Fitting a minibinder to a four helix bundle protein

A surface that mixes exposed hydrophobic side chains with charged ones asks two things of a binder: cover the greasy patches, and compensate any polar group deprived of water. This site on a four helix bundle protein from Bacteroidota poses that problem to a 63-residue minibinder. Every structure and every effect on binding described here comes from computation rather than experiment.

Target sequence: MEYIELEVWKESRIWVNNLYEITKKFPKDELYRLTSQMRRSAVSIPSNIAEGCGRRTSADTIQFLHVSRGSLYELETQLYLALDQNYVETEKHQILLSQILKCKKLLNGFINYYKIDKL

Starting binder: DDDFDFELEEEEVKSPKARKQLKAFKAWKKKAKASGSAAASKALREEGPKMFKEVFFKILFNQ

Predicted starting complex, target first:
Amino acid sequence: MEYIELEVWKESRIWVNNLYEITKKFPKDELYRLTSQMRRSAVSIPSNIAEGCGRRTSADTIQFLHVSRGSLYELETQLYLALDQNYVETEKHQILLSQILKCKKLLNGFINYYKIDKL
Amino acid sequence: DDDFDFELEEEEVKSPKARKQLKAFKAWKKKAKASGSAAASKALREEGPKMFKEVFFKILFNQ
């Protein structure tokens, strides 16, 4: 399955770019703390989707999709922490959270898709 | 675990064709579950997964 044509991969790629732009506004002392952690979590999402698509078995693919989903939960938590510090406005946080929720739904469906395909 | 649901809302699906199929799948599944008959249970078990894959593929590829 060609991962570059997947809606979930395309959306996560655009979303990662937006996250980099938002975290540029974070205080400089967060660069090696919250900023770097959020960027790492965000990059992991499309990276593990792509790696799963390169695997030979549905079981291997599902394993990587679970890693992507874990990174989504990690990033969701980090967005709440950023909100608590007033690094992200409430309106922007709601938009980002909505995008994460949609991505979770797509990932859950993708995992179920491969569960059905297992031999 | 074997009960495959779409968590996506119809508004979250870009393709109009995929959106209609998602709506139809959800309506079909709701009706089959409410029936509770042996025939409905068999259809959920045997046809439900096939229908899920087809609809979700269109969502994944925006078709």
């Amino acid at each position: 399955m060609e991962y570059i044509e997947l809606e979930v991969w395309k959306e996560s790629r655009i979303w990662v770019n937006n996250l980099y732009e938002i975290t540029k506004k974070f205080p400089k002392d967060e660069l090696y703390r919250l900023t770097s952690q959020m960027r790492r979590s965000a990059v992991s999402i499309p990276s593990n989707i792509a790696e799963g698509c390169g695997r030979r078995t549905s079981a291997d693919t599902i394993q990587f999709l679970h890693v992507s989903r874990g990174s989504l939960y990690e990033l969701e938590t980090q967005l709440y922490l950023a909100l608590d510090q007033n690094y992200v406005e409430t309106e922007k946080h709601q938009i980002l959270l909505s995008q994460i929720l949609k991505c979770k739904k797509l990932l859950n469906g993708f995992i179920n898709y491969y569960k059905i395909d297992k031999l | 675990d074997d009960d495959f649901d779409f968590e996506l809302e119809e508004e979250e699906v870009k393709s109009p064709k995929a959106r209609k199929q998602l709506k139809a799948f959800k309506a079909w599944k709701k009706k089959a579950k409410a029936s509770g008959s042996a025939a409905a249970s068999k259809a959920l078990r045997e046809e439900g997964p096939k229908m899920f894959k087809e609809v979700f593929f269109k969502i994944l590829f925006n078709q």

The binder meets the target through an early loop and its second helix. Each candidate is made from the template, the best design so far. Mutations always belong to the binder, and the residues they touch to the target.

The first candidate carries p.Glu12Asp in the loop, where glutamate forms a backbone hydrogen bond with target Lys102 and a salt bridge with Lys105. With this mutation, predicted affinity stays about where it was. Aspartate keeps both interactions, suggesting that a shorter acid reaches well enough. The template is unchanged.

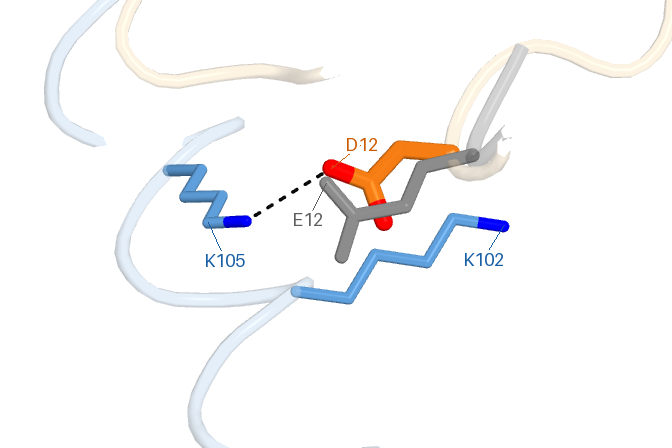
Binder p.Glu12Asp, with the old side chain gray, the new one orange, and target Lys102 and Lys105 blue. These views use one predicted model apiece and draw its polar contacts as dashes; the text counts only contacts that most of the models share.

Next, p.Phe52Ser replaces a second-helix ring that lies against target Gly109, Asn112 and Ile116. Predicted binding goes down. The variant cannot be placed reliably, but serine is probably too small and polar to cover this patch. Phe52 stays.

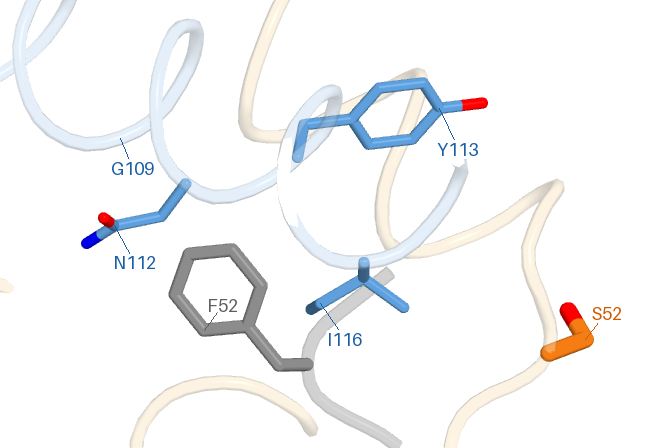
Binder p.Phe52Ser, laid onto the template's pose, with target Gly109, Asn112, Tyr113 and Ile116.

At the end of that helix, p.Phe61His changes a residue touching target Met1, Glu5 and Leu6. As far as modeled binding goes, the mutation is beneficial. Histidine touches only Leu6, while binder Phe4 gains target Lys115, binder Leu60 gains target Val8, and binder Phe56 loses target Leu106. The benefit may come from a resettling of the interface. This candidate becomes the template.

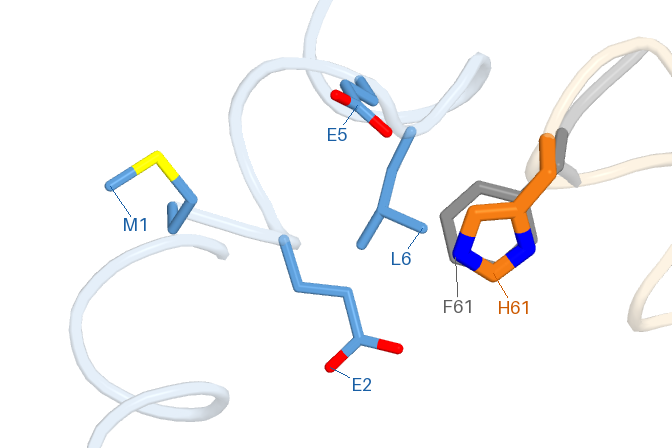
Binder p.Phe61His beside target Met1, Glu2, Glu5 and Leu6.

Another candidate pairs p.Ile59Arg with p.Asn62His. Helical Ile59 only grazes target Glu7 and Leu106, and Asn62, in the tail, rests against that same glutamate. In this model, the pair appears to leave the binder far worse at binding. No dependable pose emerges; a bulky, charged arginine may fit poorly near Leu106, though neither mutation is isolated. Both are dropped.

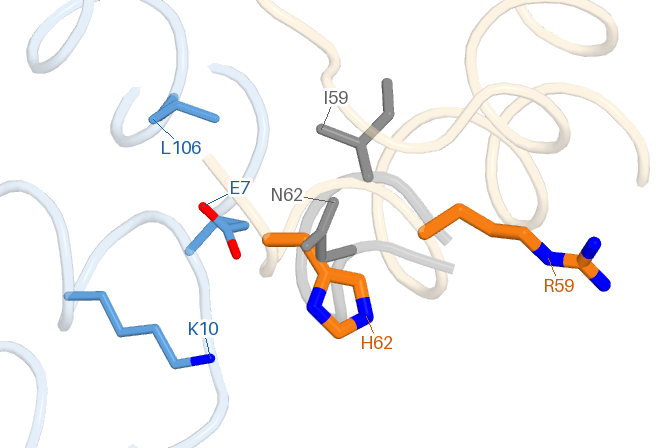
Binder p.Ile59Arg and p.Asn62His, overlaid on the template's pose, with target Glu7, Lys10 and Leu106.

Now p.Leu60Ile accompanies p.Asn62His. Helical Leu60 touches target Leu6, Val8 and Phe110 and shares a backbone-to-backbone hydrogen bond with target Glu7, the residue Asn62 contacts. When modeled, the pair appears to leave binding essentially unaffected. Isoleucine keeps the hydrogen bond but loses Phe110, and histidine finds no steady partner. This tolerance suggests that arginine is the main problem in the preceding candidate. The template stands.

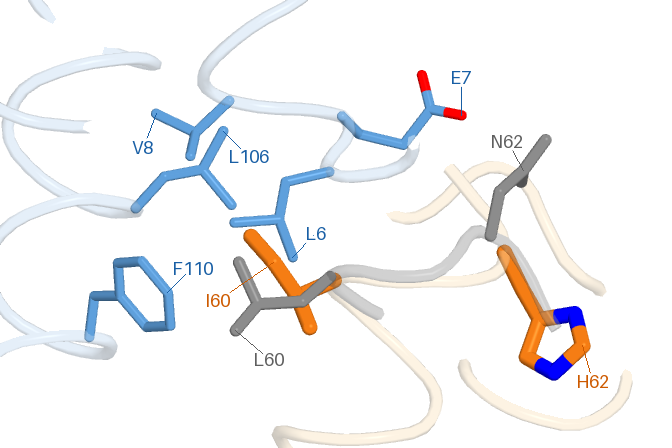
Binder p.Leu60Ile and p.Asn62His with target Leu6, Glu7, Val8 and Phe110.

The mutation p.Glu12Asp returns on the His61 template, where glutamate still engages target Lys102 and Lys105. Judged against the template, the variant's predicted hold is neither firmer nor looser. The contacts again survive, presumably because the charge does, and the mutation is not kept.

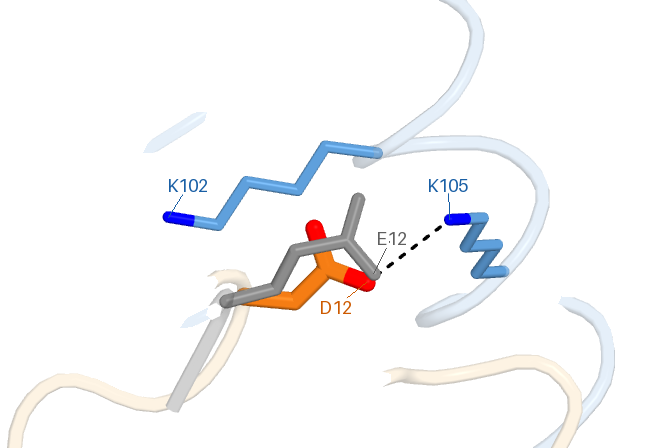
Binder p.Glu12Asp near target Lys102 and Lys105.

In the loop, p.Glu7Tyr replaces the binder's own Glu7, which lies against target Lys105 and hydrogen-bonds to Asn108. With tyrosine, predicted affinity falls. Its placement is uncertain, but losing an acidic hydrogen-bond acceptor beside a lysine is a plausible cost. The glutamate remains.

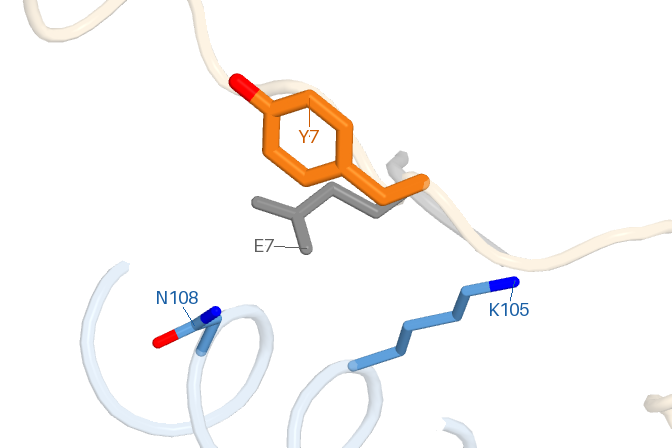
Binder p.Glu7Tyr with target Lys105 and Asn108.

The next candidate combines p.Glu7Phe, at that same contact with Lys105 and Asn108, and p.Phe56Val, at a helical position covering target Gly109, Phe110 and Tyr113. Computed binding goes down. Phe7 retains only Lys105, Val56 reaches only Tyr113, and binder Phe4 loses target Lys115. Either the missing hydrogen bond or the reduced coverage could be responsible, and neither mutation is kept.

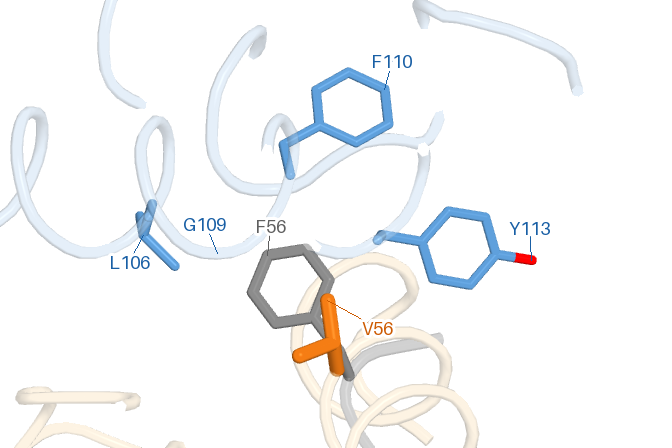
Binder p.Phe56Val with target Leu106, Gly109, Phe110 and Tyr113.

Here p.Glu12Asp, facing target Lys102 and Lys105, comes with p.Phe57His, which replaces a helical ring resting on target Tyr113. For predicted binding, the combination is beneficial. Asp12 keeps the salt bridge but loses the backbone hydrogen bond, and His57 merely brushes Tyr113. Because aspartate alone is neutral on this template, histidine probably supplies the gain, alone or in concert with it, although the contacts do not show how. Both enter the template.

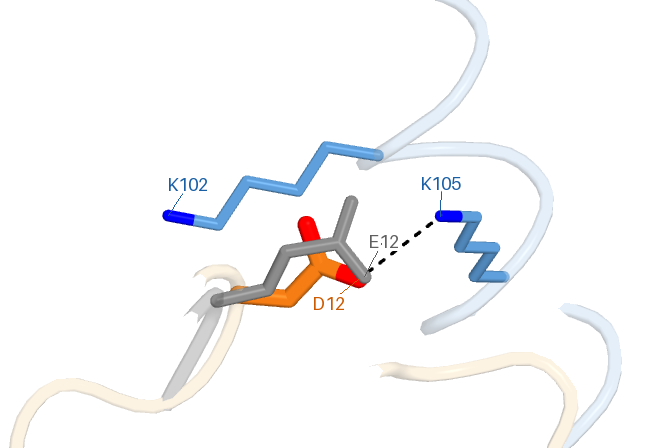
Binder p.Glu12Asp alongside target Lys102 and Lys105.

With p.Phe56Gln, an amide replaces the ring over target Gly109, Phe110 and Tyr113. In this model, the binder appears worse at binding. Glutamine keeps Gly109 and Tyr113 but not Phe110, while binder Leu60 picks up Tyr113. Burying a polar amide without a hydrogen-bond partner is a likely penalty. The template is retained.

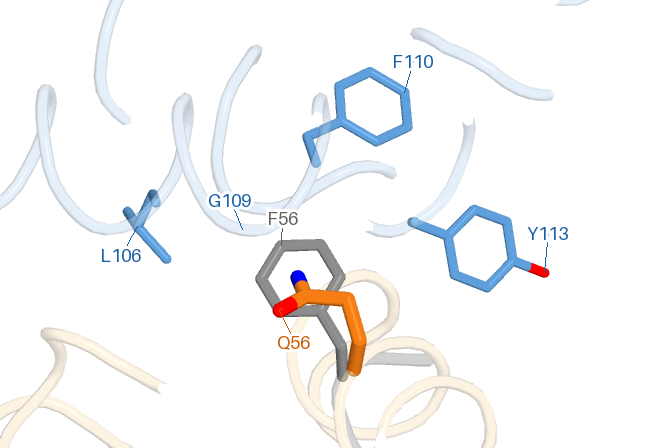
Binder p.Phe56Gln with target Leu106, Gly109, Phe110 and Tyr113.

The same ring, with the same partners, is replaced in p.Phe56Pro. Once modeled, this appears to impair binding severely. No trustworthy pose results. Proline lacks the backbone amide hydrogen that a helix uses, so it may distort the segment carrying much of the interface. It is discarded.

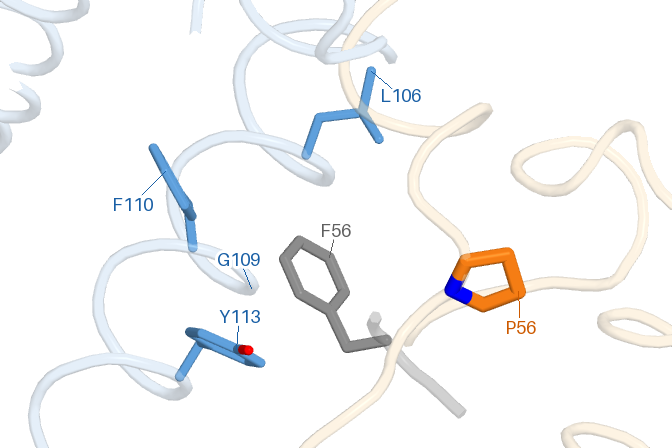
Binder p.Phe56Pro, laid onto the template's pose, with target Leu106, Gly109, Phe110 and Tyr113.

Back in the loop, p.Glu7Met and p.Asp12Val replace the acids that hydrogen-bond to target Asn108 and form a salt bridge with Lys105, respectively. Against the template, this variant's predicted hold is far looser. Its contacts cannot be assigned with confidence. Removing both charges probably leaves the loop poorly matched to a lysine-rich surface, though each mutation's share is unknown. Both acids stay.

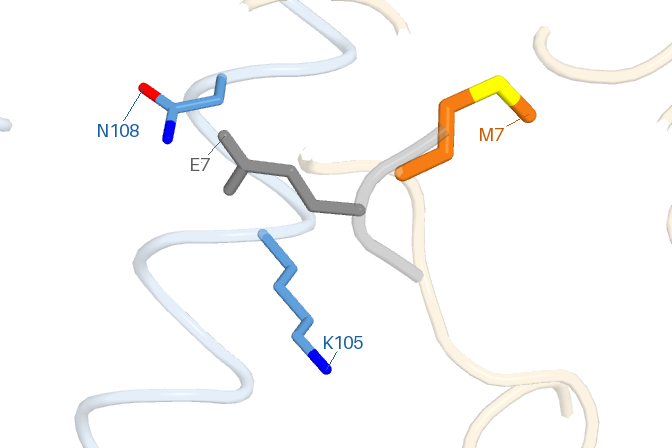
Binder p.Glu7Met with target Lys105 and Asn108.

The mutation p.Phe56Met puts a flexible thioether where the ring meets target Gly109, Phe110 and Tyr113. With methionine, predicted affinity rises. It touches Gly109 and Tyr113, just as glutamine does, so the partners alone do not explain the difference. Methionine may suit the site by being less polar than glutamine and more adaptable than phenylalanine. It joins the template.

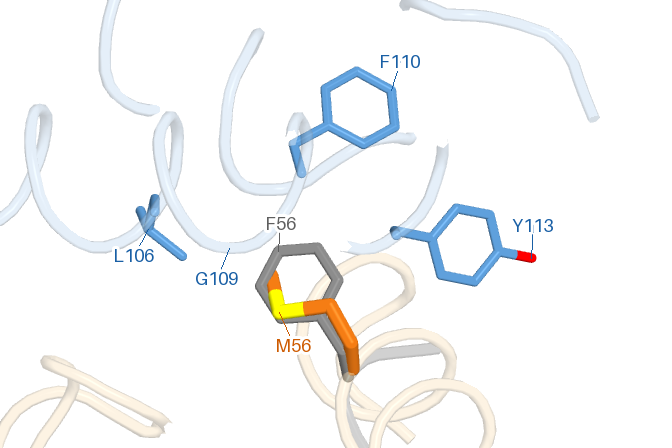
Binder p.Phe56Met with target Leu106, Gly109, Phe110 and Tyr113.

Next come p.Phe52Asn and p.Lys53Glu on the helix. Phe52 now contacts target Asn112 and Ile116, while Lys53 lies along target Tyr113 and Ile116 and forms a salt bridge with Asp117. Predicted binding goes down sharply. Without a reliable pose the cause is inferred: the pair removes hydrophobic cover and sets an acid near Asp117. Neither is carried forward.

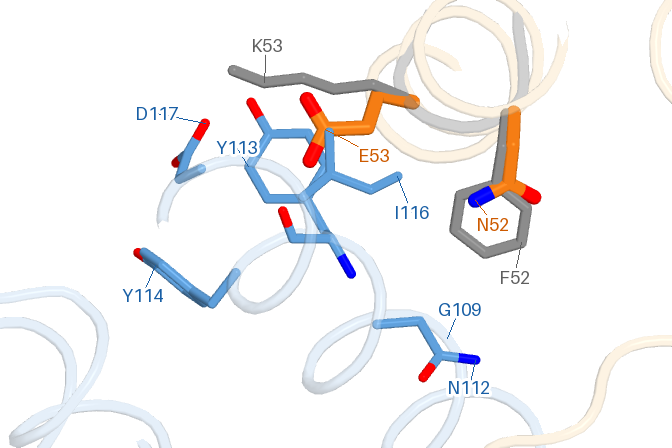
Binder p.Phe52Asn and p.Lys53Glu, overlaid on the template's pose, with target Asn112, Tyr113, Ile116 and Asp117.

Another candidate joins p.Phe52Tyr, at the ring touching target Asn112 and Ile116, with p.His57Tyr, whose histidine hydrogen-bonds to target Tyr113 in the current template. As far as computed binding goes, the pair is beneficial. Tyr52 keeps its contacts and adds a hydrogen bond to Asn112; Tyr57 trades histidine's hydrogen bond for packing against target Met1 and Tyr113. Either change could account for the gain, and both pass into the template.

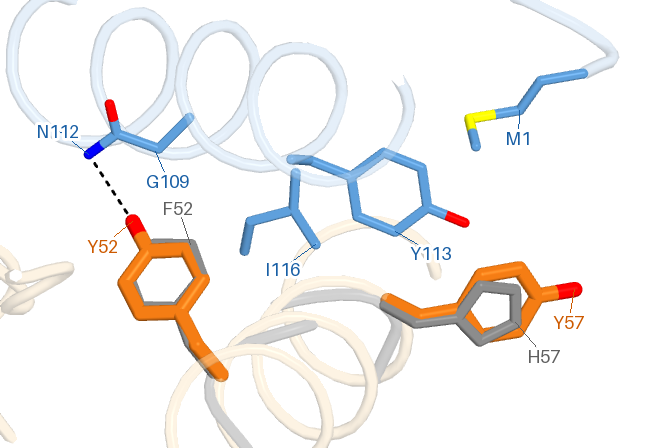
Binder p.Phe52Tyr and p.His57Tyr with target Met1, Asn112, Tyr113 and Ile116.

The reversion p.His61Phe changes a histidine that now touches target Met1 and Leu6. In this model, it appears to leave the binder no better or worse at binding. Phenylalanine regains target Glu5, and binder Leu60 exchanges target Val8 for Leu6. Histidine's earlier advantage therefore seems to depend on the surrounding sequence. The template keeps His61.

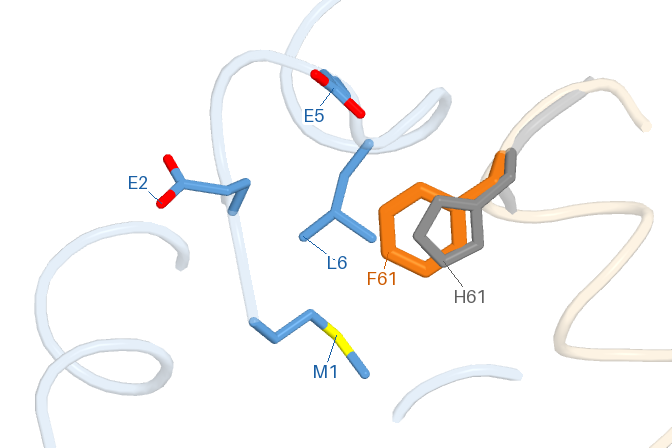
Binder p.His61Phe beside target Met1, Glu2, Glu5 and Leu6.

The best design carries p.Glu12Asp, p.Phe52Tyr, p.Phe56Met, p.Phe57Tyr and p.Phe61His relative to the start. It is predicted to bind far better than the starting binder, with a confidently modeled interface.

Final binder: DDDFDFELEEEDVKSPKARKQLKAFKAWKKKAKASGSAAASKALREEGPKMYKEVMYKILHNQ

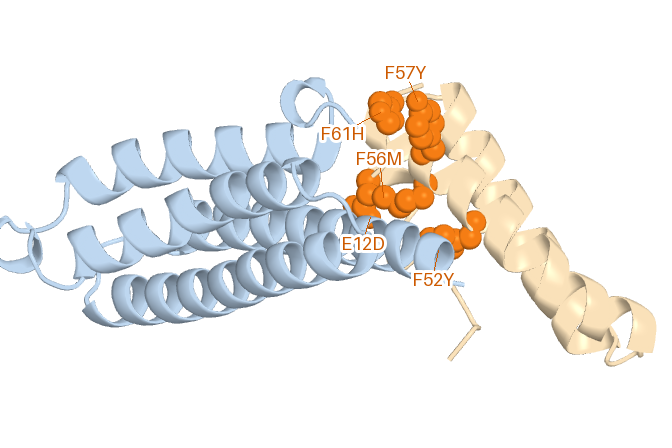
The final complex, with the target pale blue, the binder pale orange, and side chains that differ from the start as orange spheres.

The predictions favor a binder helix that covers the target from Gly109 to Ile116 with large side chains: an aromatic at 52, a flexible nonpolar methionine at 56, and tyrosine at 57, tested only alongside Tyr52. Binder Lys53 supplies a positive partner for target Asp117. Leucine or isoleucine at 60 preserves the backbone hydrogen bond to target Glu7, and 61 accepts histidine or phenylalanine in the final setting.

In the binder's loop, they favor glutamate at 7 and either acid at 12, facing target Asn108 and Lys105. Binder Phe4, Leu8 and Pro49 add packing, and Lys14 pairs with target Glu7 and Glu11, though none of these is varied. The models disfavor serine at 52, glutamine or proline at 56, asparagine at 52 combined with glutamate at 53, hydrophobic replacements for the loop's contacting acids, and probably arginine at 59.